# Swapping side chains on a minibinder for a ferredoxin-type protein

The target is a 4Fe-4S ferredoxin-type domain-containing protein from Bacillota.

Target sequence: MPTSITNKELIIKKEWCKGCGICVEFCPKEVLTINKGKVEIINLDVCTKCGLCELRCPDYAIFLGGKDNGKKS

Starting minibinder: QRFRRFERLAGRPAEIFIFNNGIIAIEIPEKFNGISEATAFIRRKSSREFLIIKYLRDGKIHARDFFSNSRDEALDRLRRFLRQ

This is the structural model for those sequences.
Amino acid sequence: MPTSITNKELIIKKEWCKGCGICVEFCPKEVLTINKGKVEIINLDVCTKCGLCELRCPDYAIFLGGKDNGKKS
Amino acid sequence: QRFRRFERLAGRPAEIFIFNNGIIAIEIPEKFNGISEATAFIRRKSSREFLIIKYLRDGKIHARDFFSNSRDEALDRLRRFLRQ
Repeated sequence: MPTSITNKELIIKKEWCKGCGICVEFCPKEVLTINKGKVEIINLDVCTKCGLCELRCPDYAIFLGGKDNGKKS
Repeated sequence: QRFRRFERLAGRPAEIFIFNNGIIAIEIPEKFNGISEATAFIRRKSSREFLIIKYLRDGKIHARDFFSNSRDEALDRLRRFLRQ
């Protein structure tokens, strides 16, 4: 049964990102970096969609979501 | 500049990180009450101290936000969360 948890995608809203680097420091696969004060994806192919970056972002700037933009209230 | 400190909060090991922008991140790696990992953030916003607790439970990320009047109140709220 091909029910995939990979329906989610890694979404970055740079305009919300404050550049703290917490998600970069704790990504176990080194998918992310800080470039010009904002988080960026540098190696998406190794991302396991674990959600740790979302867990560790106090600004809700990076998360796993569907095809929607992943807005916050 | 950030620095790292080890503490215990409500009897649980905690790693505390203080970042240059003033955010305090508190990692709780110990599993408890169905939570496999938690990260708390304390930050000053609009002259208030906000506590954000993000945690993994049943493969899902949950978030709770709390307004606090002081850093000590935010830590007390986090301790209550950790005692559940």

Every structure here is predicted, and every verdict on binding is computed from those models rather than measured.

## Step 1: I23G/L56V

Binder Ile23 grazes target Pro58, while binder Leu56 rests against target Leu55. With both shortened, the design scores far below the starting sequence, which remains the parent. No reliable binding pose emerges. Glycine may destabilize its strand, or valine may fall short of the target, but the effects cannot be separated.

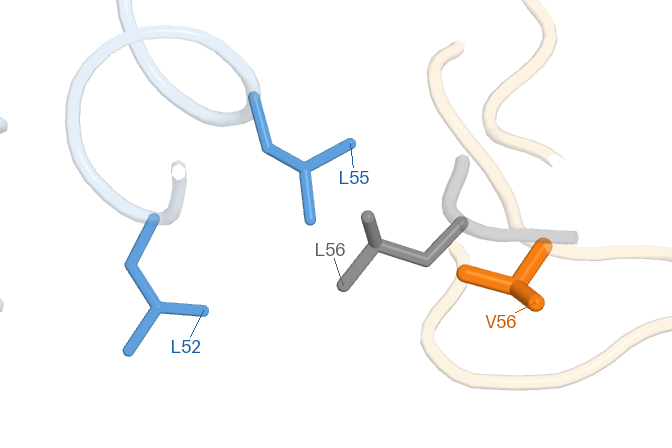
L56V near target Leu52 and Leu55, with the old side chain in gray, the new one in orange and target residues in blue. In every panel, a dashed line is a polar contact in that particular model; only those that persist from model to model count as bonds in the text.

## Step 2: N20K/I23L

Binder Asn20 sits in a loop with no lasting target contact, and Ile23 just reaches target Pro58. Predicted affinity increases, and this becomes the parent sequence. Lys20 finds no steady partner either, while Leu23 brushes target Cys20, Ile22 and Pro58. Leucine's shape may suit this nonpolar patch better, though the added positive charge could also contribute.

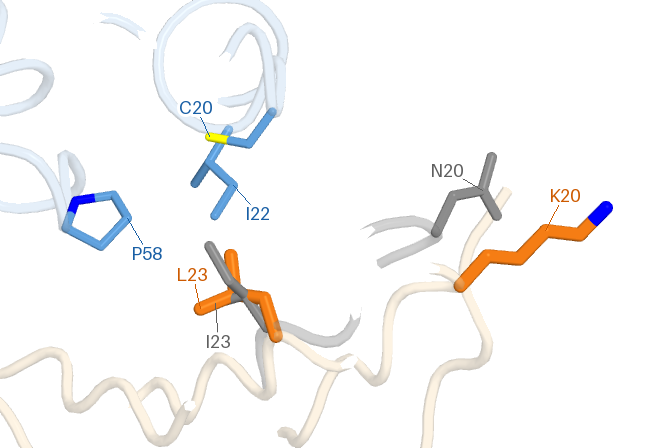
N20K/I23L with target Cys20, Ile22 and Pro58.

## Step 3: K20D/L23I/L78F

Of these binder residues, only Leu23 meets the target, lightly, at Cys20, Ile22 and Pro58. Loop residue Lys20 and helix residue Leu78 have no steady contact. Predicted affinity decreases sharply, and the parent stays. With no dependable pose to inspect, the charge reversal, the return to isoleucine and the bulkier helix residue all remain suspects.

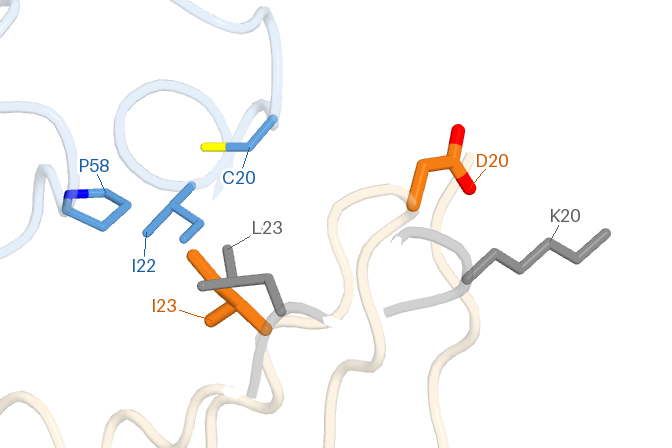
K20D/L23I with target Cys20, Ile22 and Pro58.

## Step 4: F17L

On the binder's second strand, Phe17 lies against target Phe26. The leucine version scores above the parent sequence and replaces it. Leu17 has no steady target contact in this model, but binder Leu23 now settles onto target Pro58. Removing the bulky ring may let the sheet seat more comfortably.

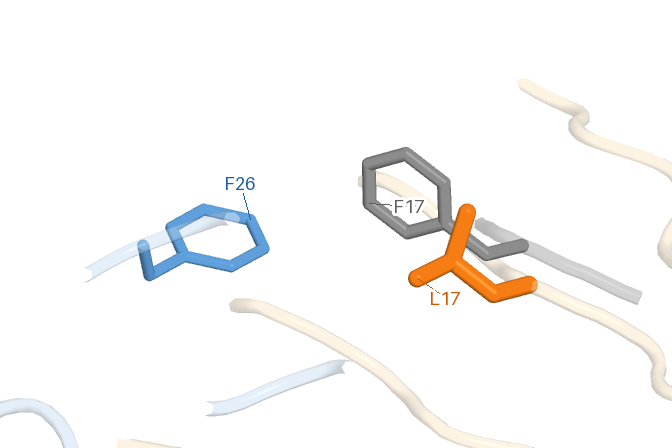
F17L beside target Phe26.

## Step 5: L23D

This swap puts a carboxylate where binder Leu23 meets target Pro58. Predicted affinity decreases, so leucine stays. Asp23 makes no lasting contact, binder Phe41 loses target Cys57, and binder Ala63 loses target Tyr60. The likely lesson is that proline's nonpolar ring favors a hydrophobic neighbor over a short, charged one.

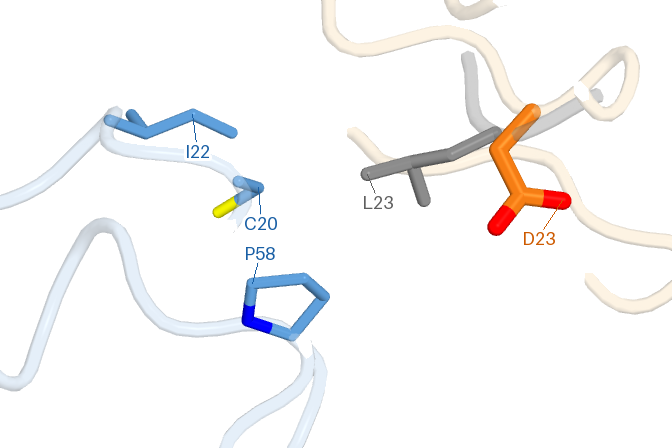
L23D with target Cys20, Ile22 and Pro58.

## Step 6: F3Y/P29R/D65E

Binder Phe3 and Pro29 have no steady target contacts, and Asp65, on the sixth strand, only skims target Tyr60. Together the swaps score above the parent, and all are carried forward.

Glu65 hydrogen bonds to target Tyr60, while binder Leu17 and Thr39 gain packing against target Phe26 and Arg56, respectively. Binder Tyr3 stays unengaged, and Arg29 sits near target Arg56 despite their like charges. Glutamate's longer reach is a plausible source of the gain, but this step does not isolate it.

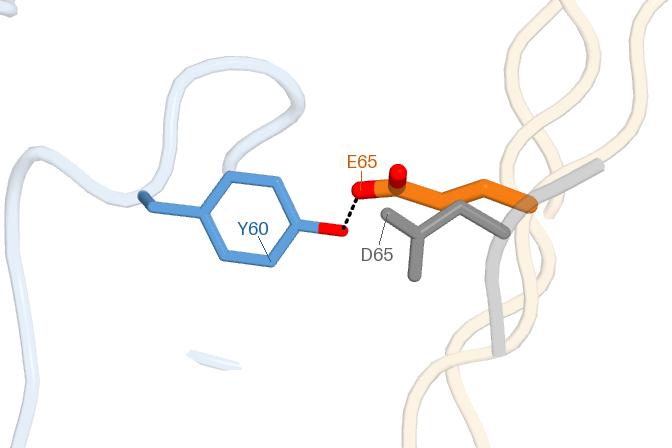
D65E beside target Tyr60.

## Step 7: E65N

Binder Glu65, hydrogen bonded to target Tyr60, becomes a shorter, neutral asparagine. The result scores below the parent and is dropped. Asn65 keeps the hydrogen bond, but binder Thr39 loses its packing against target Leu55 and Arg56. A hydrogen bond alone seems insufficient, so length or charge probably matters too.

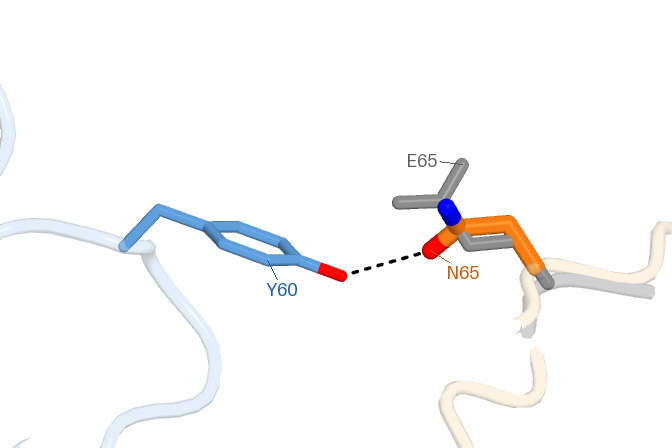
E65N beside target Tyr60.

## Step 8: E15V/E37D/I52A

Binder Glu15 grazes target Phe26. Binder Glu37 leans on target Leu55 and forms a salt bridge with Arg56, while binder Ile52 covers target Pro58 and Tyr60. There is a large decrease in predicted affinity, and the parent stands.

Asp37 preserves glutamate's contacts, but Val15 has no steady partner and Ala52 hardly reaches target Tyr60. Binder Lys54 also slips off target Leu55, although binder Thr39 gains a hydrogen bond to target Arg56. Lost hydrophobic bulk at binder position 52 is a reasonable, unproven explanation.

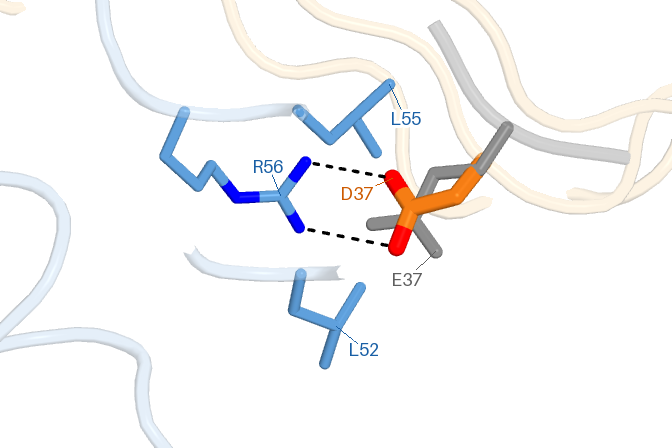
E37D with target Leu52, Leu55 and Arg56.

## Step 9: R4K/F41M

Binder Arg4 forms a salt bridge with target Glu25, and binder Phe41 spreads across target Arg56, Cys57 and Pro58. The pair scores far below the parent and is discarded.

Lys4 loses the bridge, and Met41 retains only target Pro58. Other contacts shift as well: binder Leu23 moves to target Cys20 and Ile22, and binder Glu37 loses its bridge to target Arg56. Preserving charge and hydrophobicity is apparently not enough, perhaps because arginine's reach or the flat aromatic ring is needed.

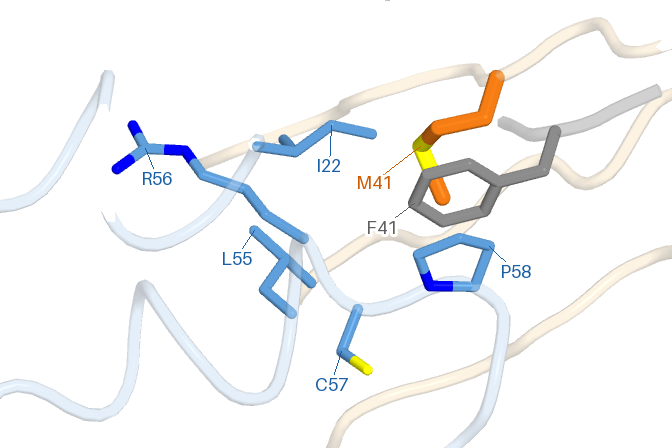
F41M with target Ile22, Leu55, Arg56, Cys57 and Pro58.

## Step 10: R29W

Binder loop residue Arg29 lies close to the similarly positive target Arg56. With tryptophan there, predicted affinity is essentially unchanged, and the parent keeps arginine. Trp29 nestles against target Phe26 and Arg56, but binder Thr39 lets go of target Leu55 and Arg56. The gains and losses may simply cancel.

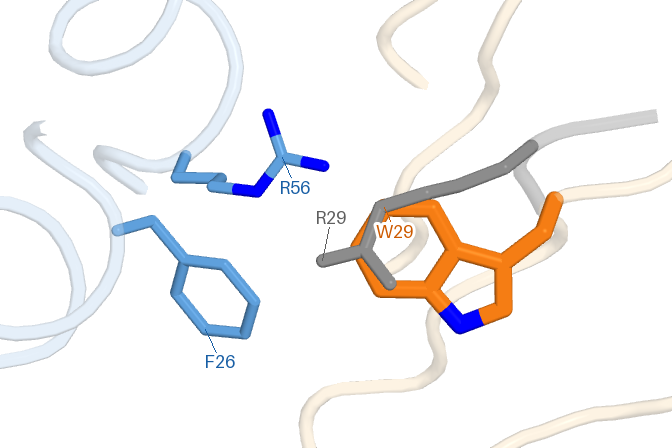
R29W with target Phe26 and Arg56.

## Step 11: K54V/I61D

Binder Lys54 hydrogen bonds to the backbone of target Glu54 and Cys57 and lies against target Leu55 and Tyr60. Binder Ile61 sits on target Gly51, Glu54 and Leu55. Predicted affinity decreases steeply, and neither swap is kept.

The complex cannot be modelled with confidence. Valine cannot supply lysine's side-chain hydrogen bonds, and aspartate would bring negative charge near target Glu54, so either swap could be responsible.

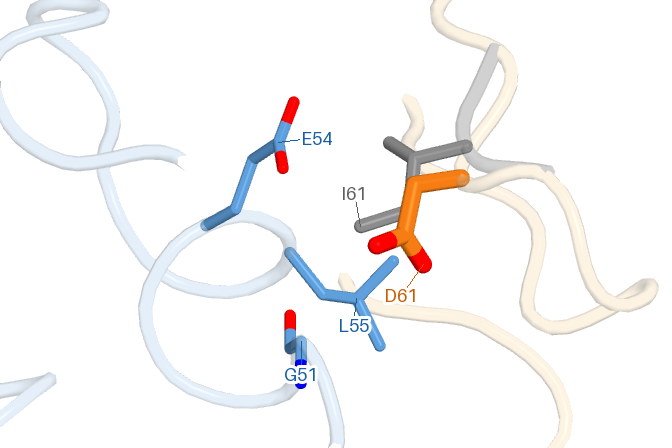
I61D laid onto the parent's pose, with target Gly51, Glu54 and Leu55.

## Step 12: E37F/R43P/I52Y

Binder Glu37 contacts target Leu55 and pairs with Arg56. Binder Arg43 bridges to target Asp59 and hydrogen bonds to the Pro58 backbone, while binder Ile52 rests on target Pro58 and Tyr60. This variant scores far below the parent, which is retained.

Phe37 finds target Leu52 and Leu55, and Tyr52 packs against target Tyr60 and hydrogen bonds to it. However, the salt bridges from the swapped residues vanish, Pro43 has no steady contact, and binder Glu65 loses its hydrogen bond. The new contacts probably cannot repay those losses, and proline may also distort the strand.

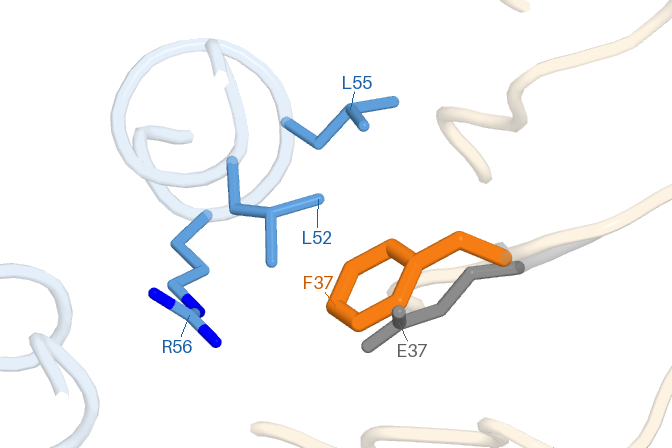
E37F with target Leu52, Leu55 and Arg56.

## Step 13: K31P/F50L

Neither Lys31, in a binder loop, nor Phe50, on its fifth strand, consistently touches the target. The variant scores about level with the parent and is not adopted. The new residues also stay off the interface, which may explain the tolerance, although binder Glu37 loses its packing against target Leu55.

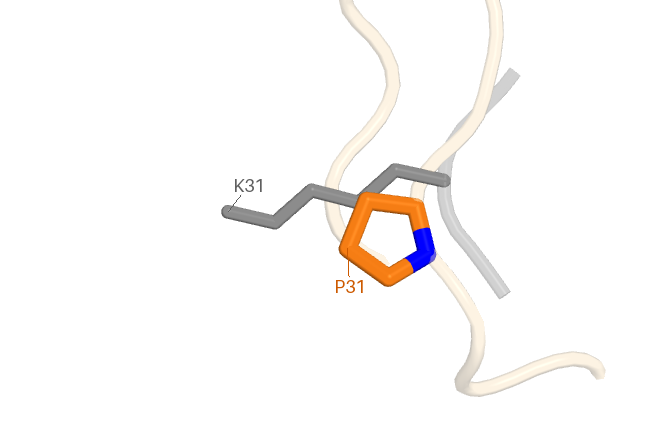
K31P, with no target residue close enough to draw.

## Step 14: L23S/E37Y/F41Q

Binder Leu23 meets target Pro58, binder Glu37 engages target Leu55 and Arg56, and binder Phe41 spans target Arg56 through Pro58. Predicted affinity decreases greatly, leaving the parent in place. No trustworthy pose is found. Serine and glutamine plausibly strip away the hydrophobic cover around target Pro58, while tyrosine removes a charge partner for target Arg56.

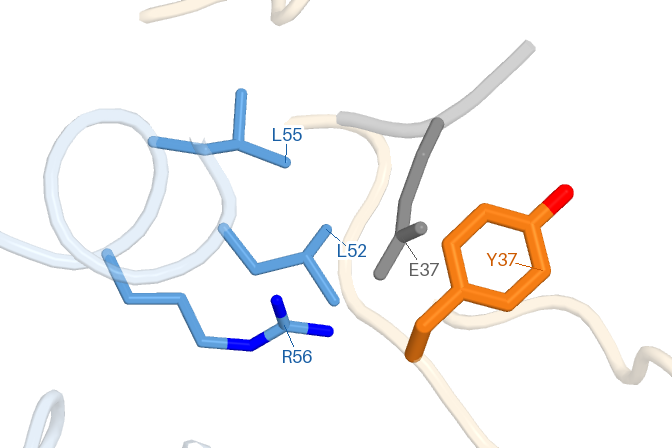
E37Y laid onto the parent's pose, with target Leu52, Leu55 and Arg56.

## Step 15: K20E/L23I/E73D

Binder Leu23 presses against target Pro58, whereas binder Lys20 and helix residue Glu73 lack steady target contacts. The combination scores far below the parent and is set aside.

Ile23 only brushes target Ile22 and Pro58, and binder Glu20 and Asp73 remain unengaged. As in step 3, an acid at binder position 20 accompanies isoleucine at 23, suggesting that one or both are unfavorable. The modest contact changes do not explain the size of the drop.

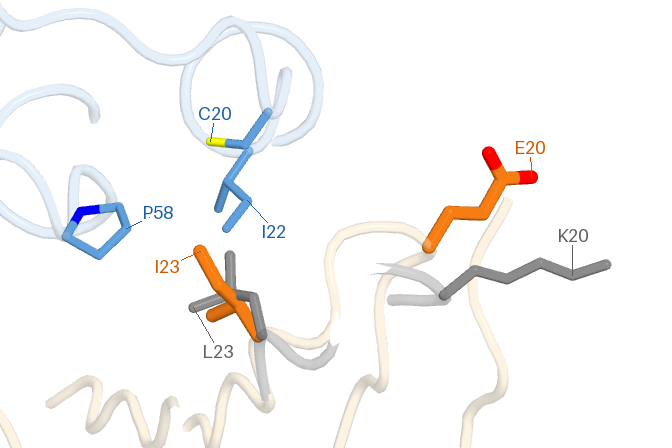
K20E/L23I with target Cys20, Ile22 and Pro58.

## Step 16: E65M

Methionine replaces binder Glu65, the hydrogen bond partner of target Tyr60. Predicted affinity decreases, and glutamate stays. Met65 lies against the tyrosine without that bond, binder Ile52 loses its packing against target Pro58 and Tyr60, and binder Glu37 comes off target Leu55. Together with step 7, this suggests a preference for a side chain that is both long and acidic.

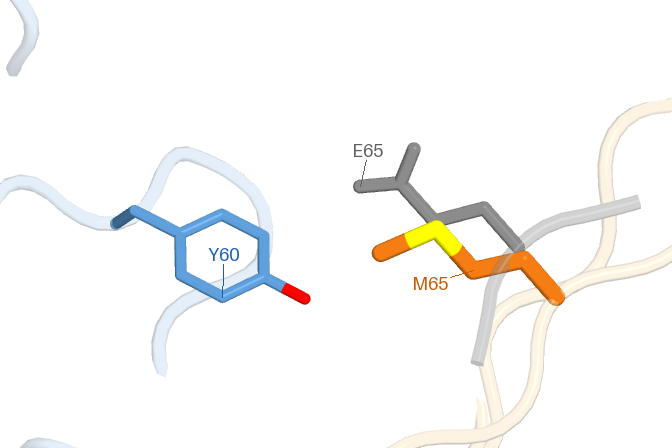
E65M beside target Tyr60.

## What this target wants from a binder

The best design is the parent sequence established in step 6. It carries F3Y/F17L/N20K/I23L/P29R/D65E, scores far above the start and has a confidently predicted interface.

Final sequence: QRYRRFERLAGRPAEILIFKNGLIAIEIREKFNGISEATAFIRRKSSREFLIIKYLRDGKIHAREFFSNSRDEALDRLRRFLRQ

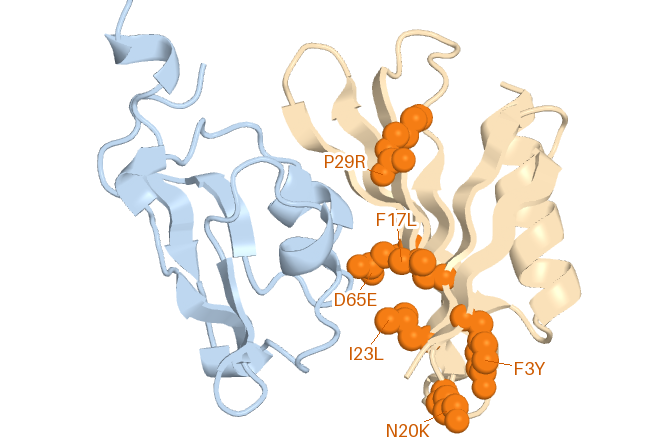
The final complex, with the target in pale blue, the binder in pale orange and side chains that differ from the start as orange spheres.

The predictions favor a sheet that lays hydrophobic side chains over the target's stretch from Gly51 to Tyr60. Binder Leu23, Phe41 and Ile52 gather around target Pro58, and binder Thr39 and Ile61 meet target Leu55. Nearby, binder Phe19 covers target Ile22, and leucine is preferred to phenylalanine at binder position 17, opposite target Phe26.

Polar contacts frame that packing in the model. Binder Arg2 and Arg4 pair with target Glu25, binder Glu27 and Glu37 with target Arg56, and binder Arg43 with target Asp59. Binder Lys54 reaches the target backbone, and binder Glu65 hydrogen bonds to target Tyr60.

Single swaps argue against aspartate at binder position 23 and against asparagine or methionine at 65. Combined swaps, where blame is less certain, warn against shrinking Ile52, replacing Phe41, Arg43 or Lys54, charging position 61, or pairing an acid at 20 with isoleucine at 23. Overall, the predictions favor keeping target Pro58 under nonpolar cover while giving the surrounding charges their partners.